# Single-residue swaps in a minibinder against a Bordetella carboxymuconolactone decarboxylase family protein

Target sequence: MNRGNSQPVLEAMRSEFPFLADATEAYALGDVWGRTVLDDRTRQIAAVAAFAAMGETGMMSVHAGYALNIGVPAEELKEAIYLVTVTSGFPPAIAASQALSKVIAQHAVTPGGKQK

Starting binder sequence: SSYLERVQDEDEAEALIDDLVERSLALAGEDSEGARREYREEFERAFPLLREYARRVPDKAEGDRYVRQLVRQVRSGQLSPERFRARAQRRLAR

The predicted pose of the binder on its target:
Amino acid sequence: MNRGNSQPVLEAMRSEFPFLADATEAYALGDVWGRTVLDDRTRQIAAVAAFAAMGETGMMSVHAGYALNIGVPAEELKEAIYLVTVTSGFPPAIAASQALSKVIAQHAVTPGGKQK
Amino acid sequence: SSYLERVQDEDEAEALIDDLVERSLALAGEDSEGARREYREEFERAFPLLREYARRVPDKAEGDRYVRQLVRQVRSGQLSPERFRARAQRRLAR
Repeated sequence: MNRGNSQPVLEAMRSEFPFLADATEAYALGDVWGRTVLDDRTRQIAAVAAFAAMGETGMMSVHAGYALNIGVPAEELKEAIYLVTVTSGFPPAIAASQALSKVIAQHAVTPGGKQK
Repeated sequence: SSYLERVQDEDEAEALIDDLVERSLALAGEDSEGARREYREEFERAFPLLREYARRVPDKAEGDRYVRQLVRQVRSGQLSPERFRARAQRRLAR
């Protein structure tokens, strides 16, 4: 059972594509995200850049939210988007910037709980 | 002190569970006592697995980084309490 603070893309597909959701969870969340060479902050910024470069703004937004929740400054996420202009050109970078702006605005209104 | 030590100490583990429960509730926008009990149960099931992992892991520094990473992923919202338990179980099975 996965409630409240789950991966929203994964949960949206679970009812119709249970095998794919389970496979994503086991491999991506269990094996890849369990590696320790990169710290989590670095891995989230890399994920934001990778999804932005692919034009996958939904997944980019999910990981940007995770990054903001652990204290990655919005300015650092913007820098990741600027790199997309070099790797993929301005159209995907513009799309990513529009999606990131929404994530930043949502976080400013409803930040993920405060660390003590 | 390392997270491997913290999960093995009863008082520190309880404090960490309290913190993770409250953080998970906040990230989910939940405040009900039912959700609190459910989230606490998931972490209480996970911590014995982490204690066994801490005992068995050959590289204690890498193990500390792993547990620290799991805690951060709960704090980011990436891991729900249930997935935190599943991840602990998968790691121990290696």

The target was a carboxymuconolactone decarboxylase family protein from an unclassified Bordetella, possibly a single domain of it. The site was largely helical. It combined the target's nonpolar and aromatic L29, W33 and Y66 with small residues such as G30 and G34, acidic ones such as E25, D31 and D40, and loops near both ends of the chain. The 94-residue minibinder faced it mainly with helices 4 and 5 and the loop between them, with further contacts from helices 2 and 3.

Every structure here was modelled, and every gain, loss or lack of change was estimated by computation rather than measured. Each variant carried one swap and was compared with the template, meaning the best design up to that point.

## R to E at position 23

In helix 2 of the starting binder, R23 hydrogen-bonded to the backbone of the target's N69 and G112 and lay against G113. Swapping it for E left predicted affinity about the same, so the template was kept. The variant could not be placed reliably on the target, which left the glutamate's contacts unknown. Tolerance of a charge reversal suggested that the arginine contributed little.

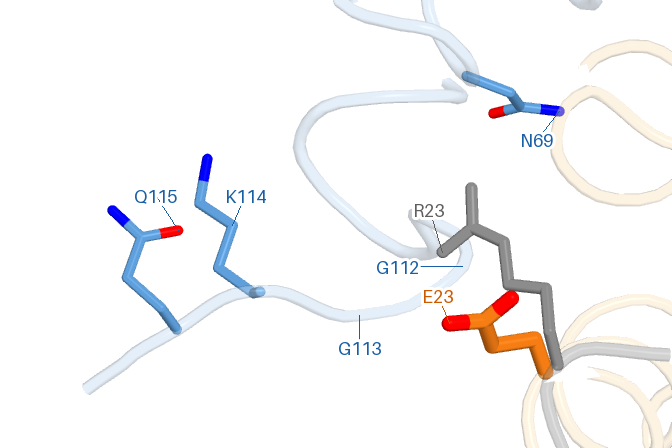
R to E at binder position 23 near the target's N69 and G112 to Q115, with the old side chain gray, the new one orange and target residues blue. Here and below, any dashes link polar atoms that lie close in one sampled model; some don't hold up in repeat predictions, and the text doesn't count them.

## S to T at position 24

The neighbouring S24 only grazed the target's N5. With T in its place, the binder performed on a par with the template in silico, and the swap was dropped. The modelled pose was uncertain, but an extra methyl group at so marginal a contact plausibly mattered little.

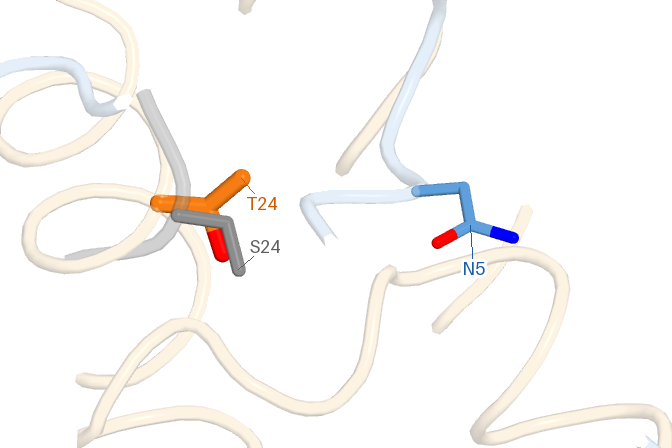
S to T at binder position 24, with the target's N5.

## L to A at position 79

The binder's L79, in the loop between helices 4 and 5, had no consistent contact with the target. Shortening it to A was expected to leave affinity essentially unchanged, and L was retained. The alanine made no lasting contact either. Elsewhere, hydrogen bonds from the binder's R23 and R87 to the backbone of the target's G112 and L29, respectively, disappeared without evident cost.

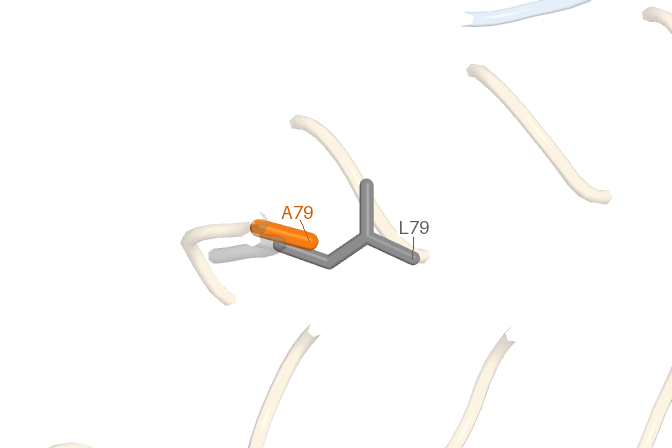
L to A at binder position 79, with no target residue close enough to be drawn.

## L to I at position 79

The same leucine, still without a regular partner on the target, was next swapped for I. This variant underperformed the template in silico and was discarded. It gave no dependable pose, so contacts could not explain the result. Since alanine was tolerated, the branch close to the backbone in isoleucine may have suited the loop poorly.

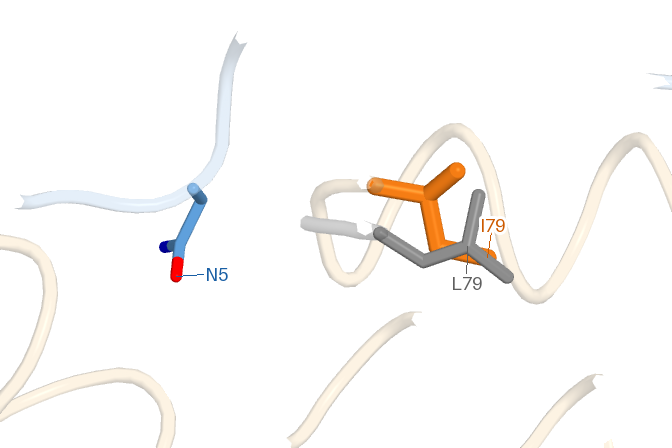
L to I at binder position 79, with the target's N5.

## R to Q at position 83

R83, in the binder's helix 5, formed salt bridges with the target's E11 and E25 but also sat near the like-charged R14. Predicted affinity was higher with Q, and this variant became the template.

The glutamine hydrogen-bonded to the target's Q7 and E25, and the binder's E30 gained a salt bridge with the target's R3. A neutral amide probably suited this patch of mixed charge because it kept a polar link to E25 without repelling R14.

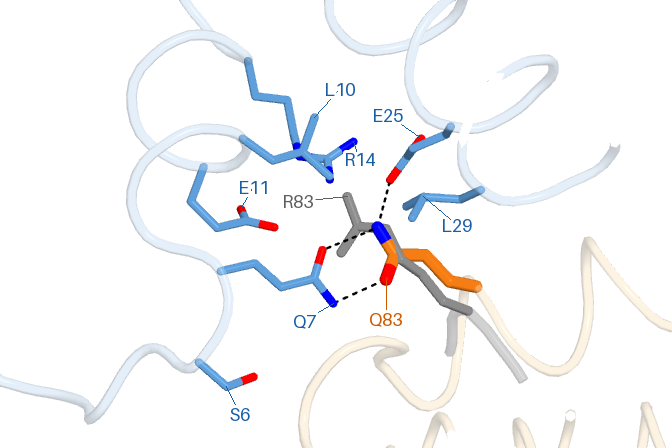
R to Q at binder position 83, among target residues including Q7, E11, R14 and E25.

## R to T at position 23

In the new template, the binder's R23 hydrogen-bonded to the backbone of the target's N69. A swap to T made no appreciable difference to predicted affinity and was not carried forward. The shorter side chain had no persistent target contact, and the salt bridge between the binder's E30 and the target's R3 was lost too. Neither interaction appeared essential.

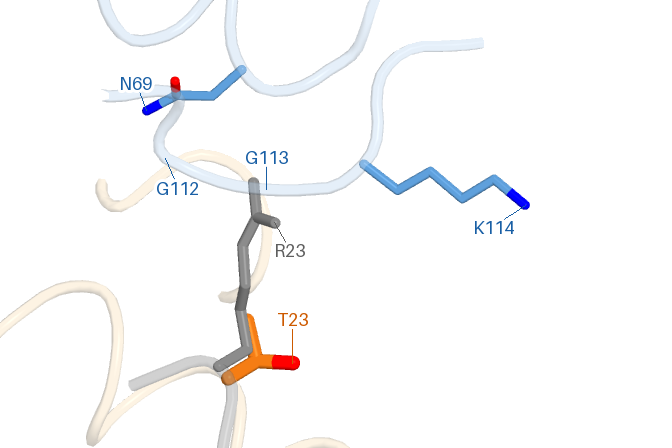
R to T at binder position 23, with the target's N69, G112, G113 and K114.

## R to K at position 72

R72, in the binder's helix 4, brushed the target's D40 and I70. Swapping it for K was expected to reduce affinity sharply, and the template stood. No reliable pose emerged, and the arginine's faint contacts did not account for so large an effect. Preserving the positive charge was evidently not enough.

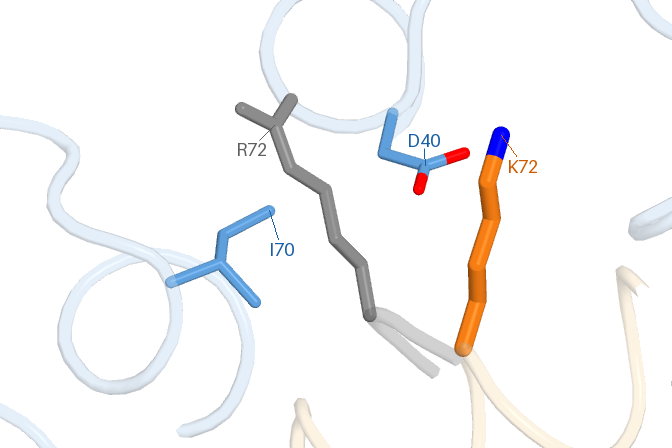
R to K at binder position 72, with the target's D40 and I70.

## E to N at position 30

The binder's loop residue E30 rested against the target's R3 and formed a salt bridge with it. The N variant roughly matched the template in silico, so E stayed. The asparagine did not engage the target steadily, and the binder's R90 lost contact with the target's A26. The salt bridge may have been worth little because R3 lies near a chain end, where mobility and water tend to weaken such pairs.

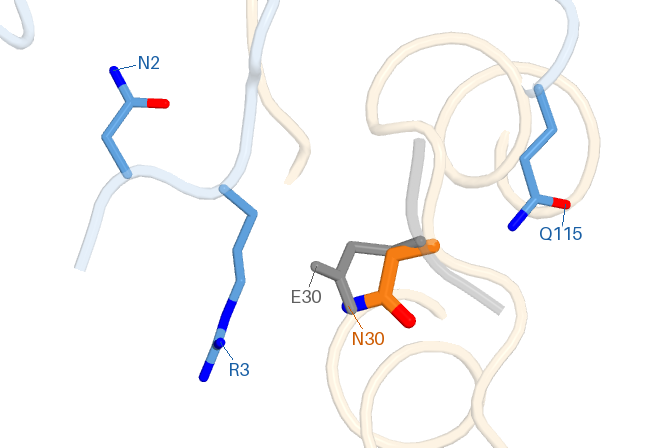
E to N at binder position 30, with the target's N2, R3 and Q115.

## R to V at position 87

In helix 5, the binder's R87 lay across the target's L29 and G30 and hydrogen-bonded to the L29 backbone. The variant with V outperformed the template by a wide margin in silico and replaced it.

The valine sat against the target's G30, and the pose shifted. The binder's Q69 gave up hydrogen bonds to the backbone of the target's G34 and R35 and formed new ones to the backbone and side chain of D40. The binder's R72 also settled against D40, while its E30 lost the salt bridge to R3. Glycine leaves a helix surface open to close approach, so a compact nonpolar side chain probably fitted there better than a long charged one and let helix 4 reseat.

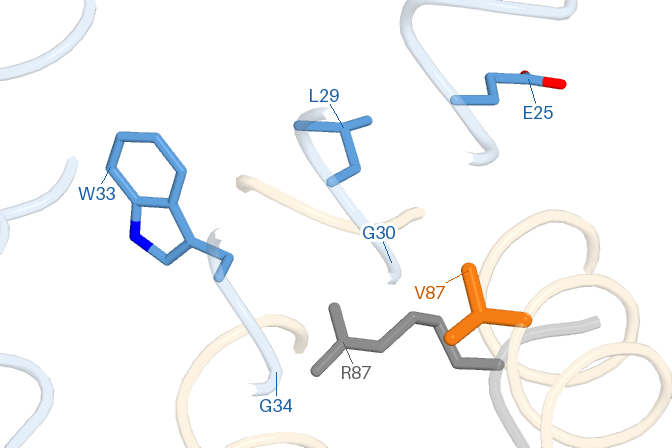
R to V at binder position 87, with the target's E25, L29, G30, W33 and G34.

## G to L at position 77

G77, in the binder's loop after helix 4, made only glancing contact with the target's G4, N5, Q7 and Y66. Predicted affinity was far lower with L, and the swap was rejected. The variant's position on the target was unresolved. Leucine may have crowded the interface, or the turn may have needed backbone angles that glycine adopts most easily.

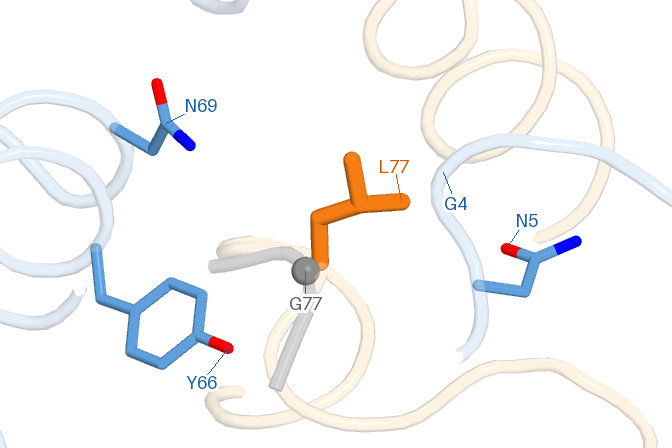
G to L at binder position 77, with the target's G4, N5, Y66 and N69.

## R to N at position 23

The binder's R23, still hydrogen-bonded to the backbone of the target's N69, was swapped for N. The computed effect on affinity was negligible, and the template was unchanged. The pose moved, and the asparagine found no stable partner. Together with the E and T variants, this pointed to a permissive position at the edge of the interface.

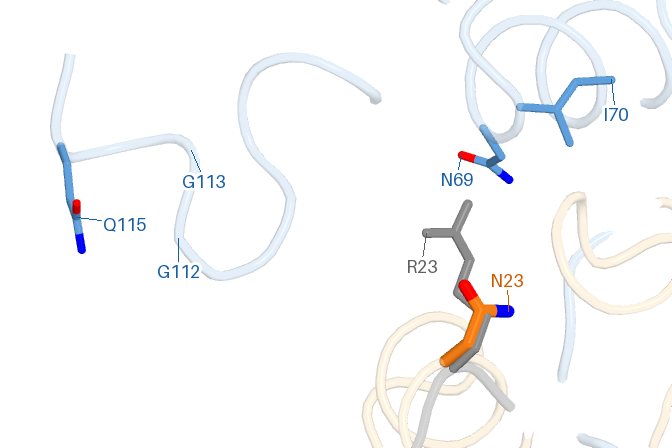
R to N at binder position 23, with target residues including N69, I70 and G112.

## R to D at position 90

R90, in the binder's helix 5, touched the target's A26 and formed a salt bridge with D31. The swap to D was expected to reduce affinity and was not kept. The aspartate lost both interactions and placed a negative charge near D31. Turning attraction into repulsion was the likely cause.

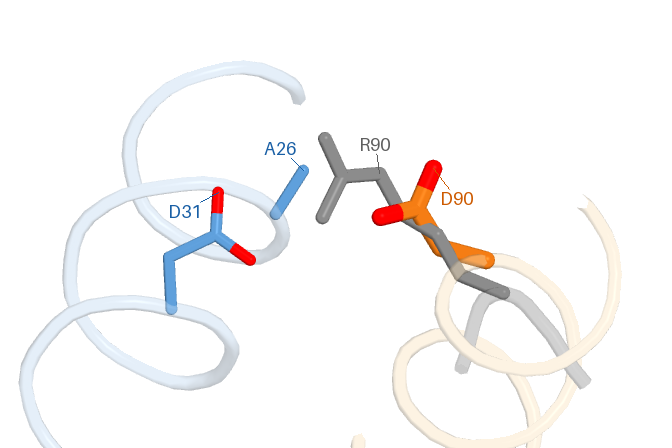
R to D at binder position 90, with the target's A26 and D31.

## V to A at position 87

The binder's V87, which lay against the target's G30, was trimmed to A. The variant underperformed in silico, so V remained. Alanine no longer held contact with the target, the pose shifted, and the binder's Q69 lost its hydrogen bonds to the target's D40. Smallness alone therefore seemed insufficient: valine apparently had enough bulk to reach G30 without the length and charge of arginine.

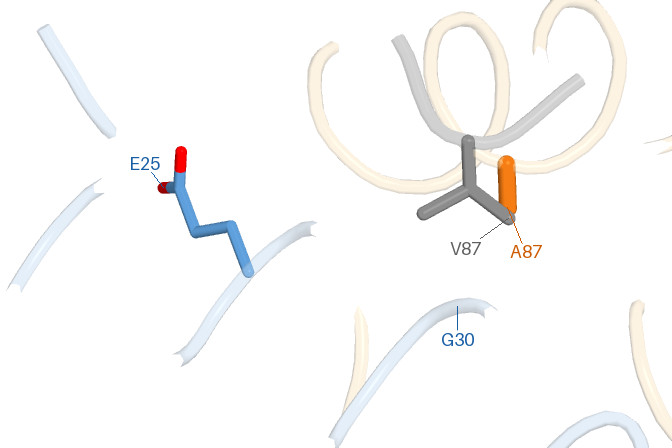
V to A at binder position 87, with the target's E25 and G30.

## Q to K at position 69

Q69, in the binder's helix 4, lay against the target's W33 and D40, hydrogen-bonding to the backbone of both and to the D40 side chain. With K at this position, predicted affinity was lower, and the template was retained.

The lysine ran along the target's W33 to T36 and formed a salt bridge with D40, but it lost the backbone hydrogen bonds and came near the positive R43. The salt bridge apparently did not make up for an amide that could both donate and accept hydrogen bonds.

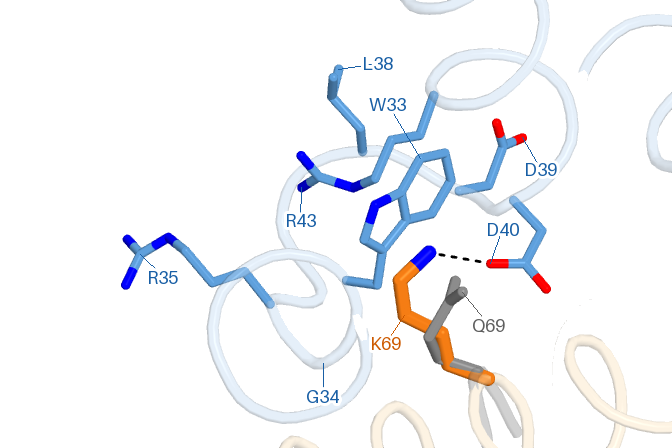
Q to K at binder position 69, with target residues including W33, G34, R35, D40 and R43.

## Y to F at position 66

The binder's Y66, also in helix 4, rested on the target's G34. Swapping it for F, which removed only the hydroxyl group, was expected to reduce affinity, and Y was kept. The phenylalanine still met G34, so the contacts offered no explanation.

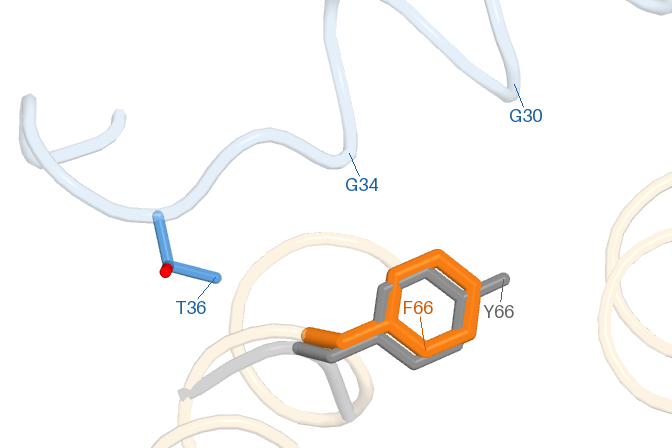
Y to F at binder position 66, with the target's G30, G34 and T36.

## Q to G at position 78

The binder's loop residue Q78 nestled against the target's L29, W33 and Y66. It hydrogen-bonded to the target's W33 and Q44 and, through its own backbone, to Q7. The G variant underperformed severely in silico and was set aside. Its binding mode could not be established. Removing the side chain probably emptied a site that called for both close packing and polar partners, and it may also have loosened the loop.

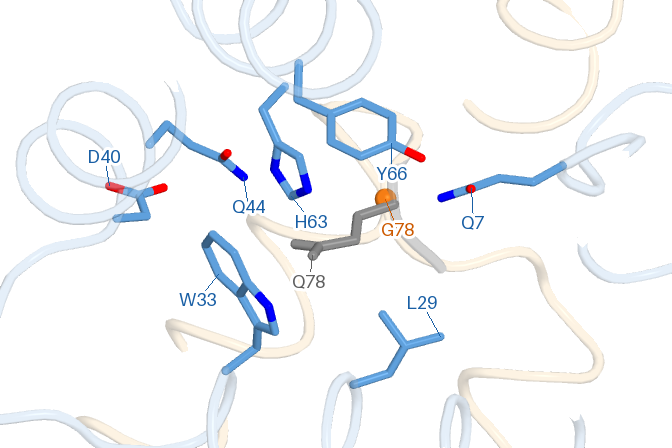
Q to G at binder position 78, with target residues including Q7, L29, W33, Q44 and Y66.

## R to N at position 72

The binder's R72, by now resting against the target's D40, was swapped for N. This was expected to enhance affinity, and the variant became the template. The asparagine kept the D40 contact and added no other, so the contacts did not explain the gain. A short, neutral side chain may have been easier to accommodate than arginine or lysine, although lysine had been tried in an earlier template.

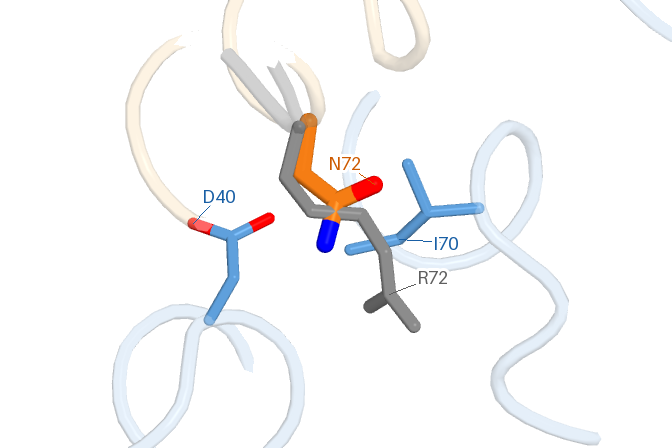
R to N at binder position 72, with the target's D40 and I70.

## Q to R at position 69

In this template, the binder's Q69 touched the target's D40 and hydrogen-bonded to the backbone of W33 and D40. Predicted affinity was lower after a swap to R, which was not adopted. The arginine lay along the target's W33, G34 and D40 and kept the W33 backbone bond, but lost the one to D40. Lysine had lost it as well, suggesting that glutamine's length and amide group fitted this spot better than a long cation.

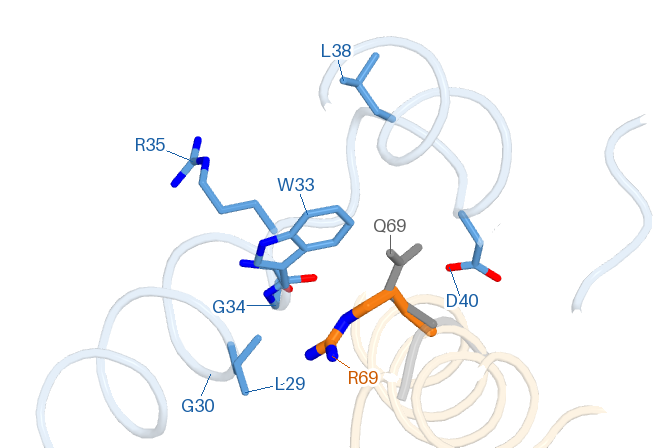
Q to R at binder position 69, with target residues including W33, G34, R35 and D40.

## The final design

The best design carried R to Q at position 83, R to V at position 87 and R to N at position 72. It far outperformed the starting binder in silico, and its interface was modelled with confidence.

Final binder sequence: SSYLERVQDEDEAEALIDDLVERSLALAGEDSEGARREYREEFERAFPLLREYARRVPDKAEGDRYVRQLVNQVRSGQLSPEQFRAVAQRRLAR

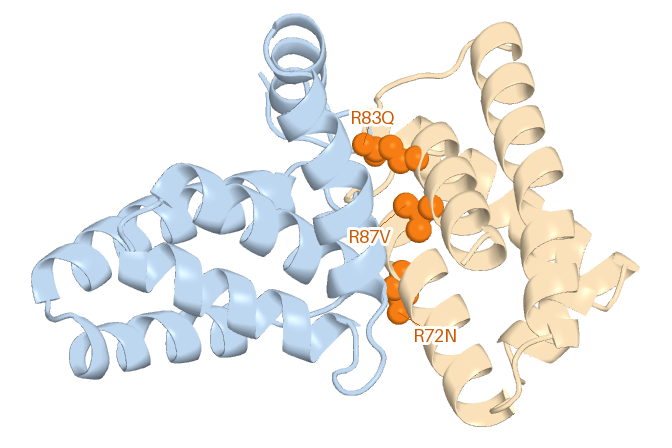
The whole final complex, with the target pale blue, the binder pale orange and the side chains that differ from the start as orange spheres.

## What the predictions favored at this site

The predictions favored a binder whose interface was carried by helices 4 and 5 and their connecting loop. They preferred Q at position 78 against the target's L29, W33, Q44 and Y66, with G beside it at position 77. Position 69 was best served by glutamine, which bonded to the target's backbone at W33 and D40. Position 87 called for a compact nonpolar side chain, larger than alanine, over the target's G30, and position 66 did better with Y than F against G34.

Neutral amides were favored over arginine at binder positions 72 and 83, even beside acidic target residues. At position 90, however, arginine was preferred to aspartate, and it ended up paired with the target's E25. Binder positions 23, 24 and 30 tolerated the swaps tried. The binder's E62, R65, Q73 and S76 also contacted the target but were never varied.

The predictions argued against K or R at binder position 69, K at 72, L at 77, G at 78, I at 79 and a negative charge at 90. Overall, they favored close fit and well-placed neutral hydrogen-bonding groups over simply setting a positive charge beside each of the target's acids.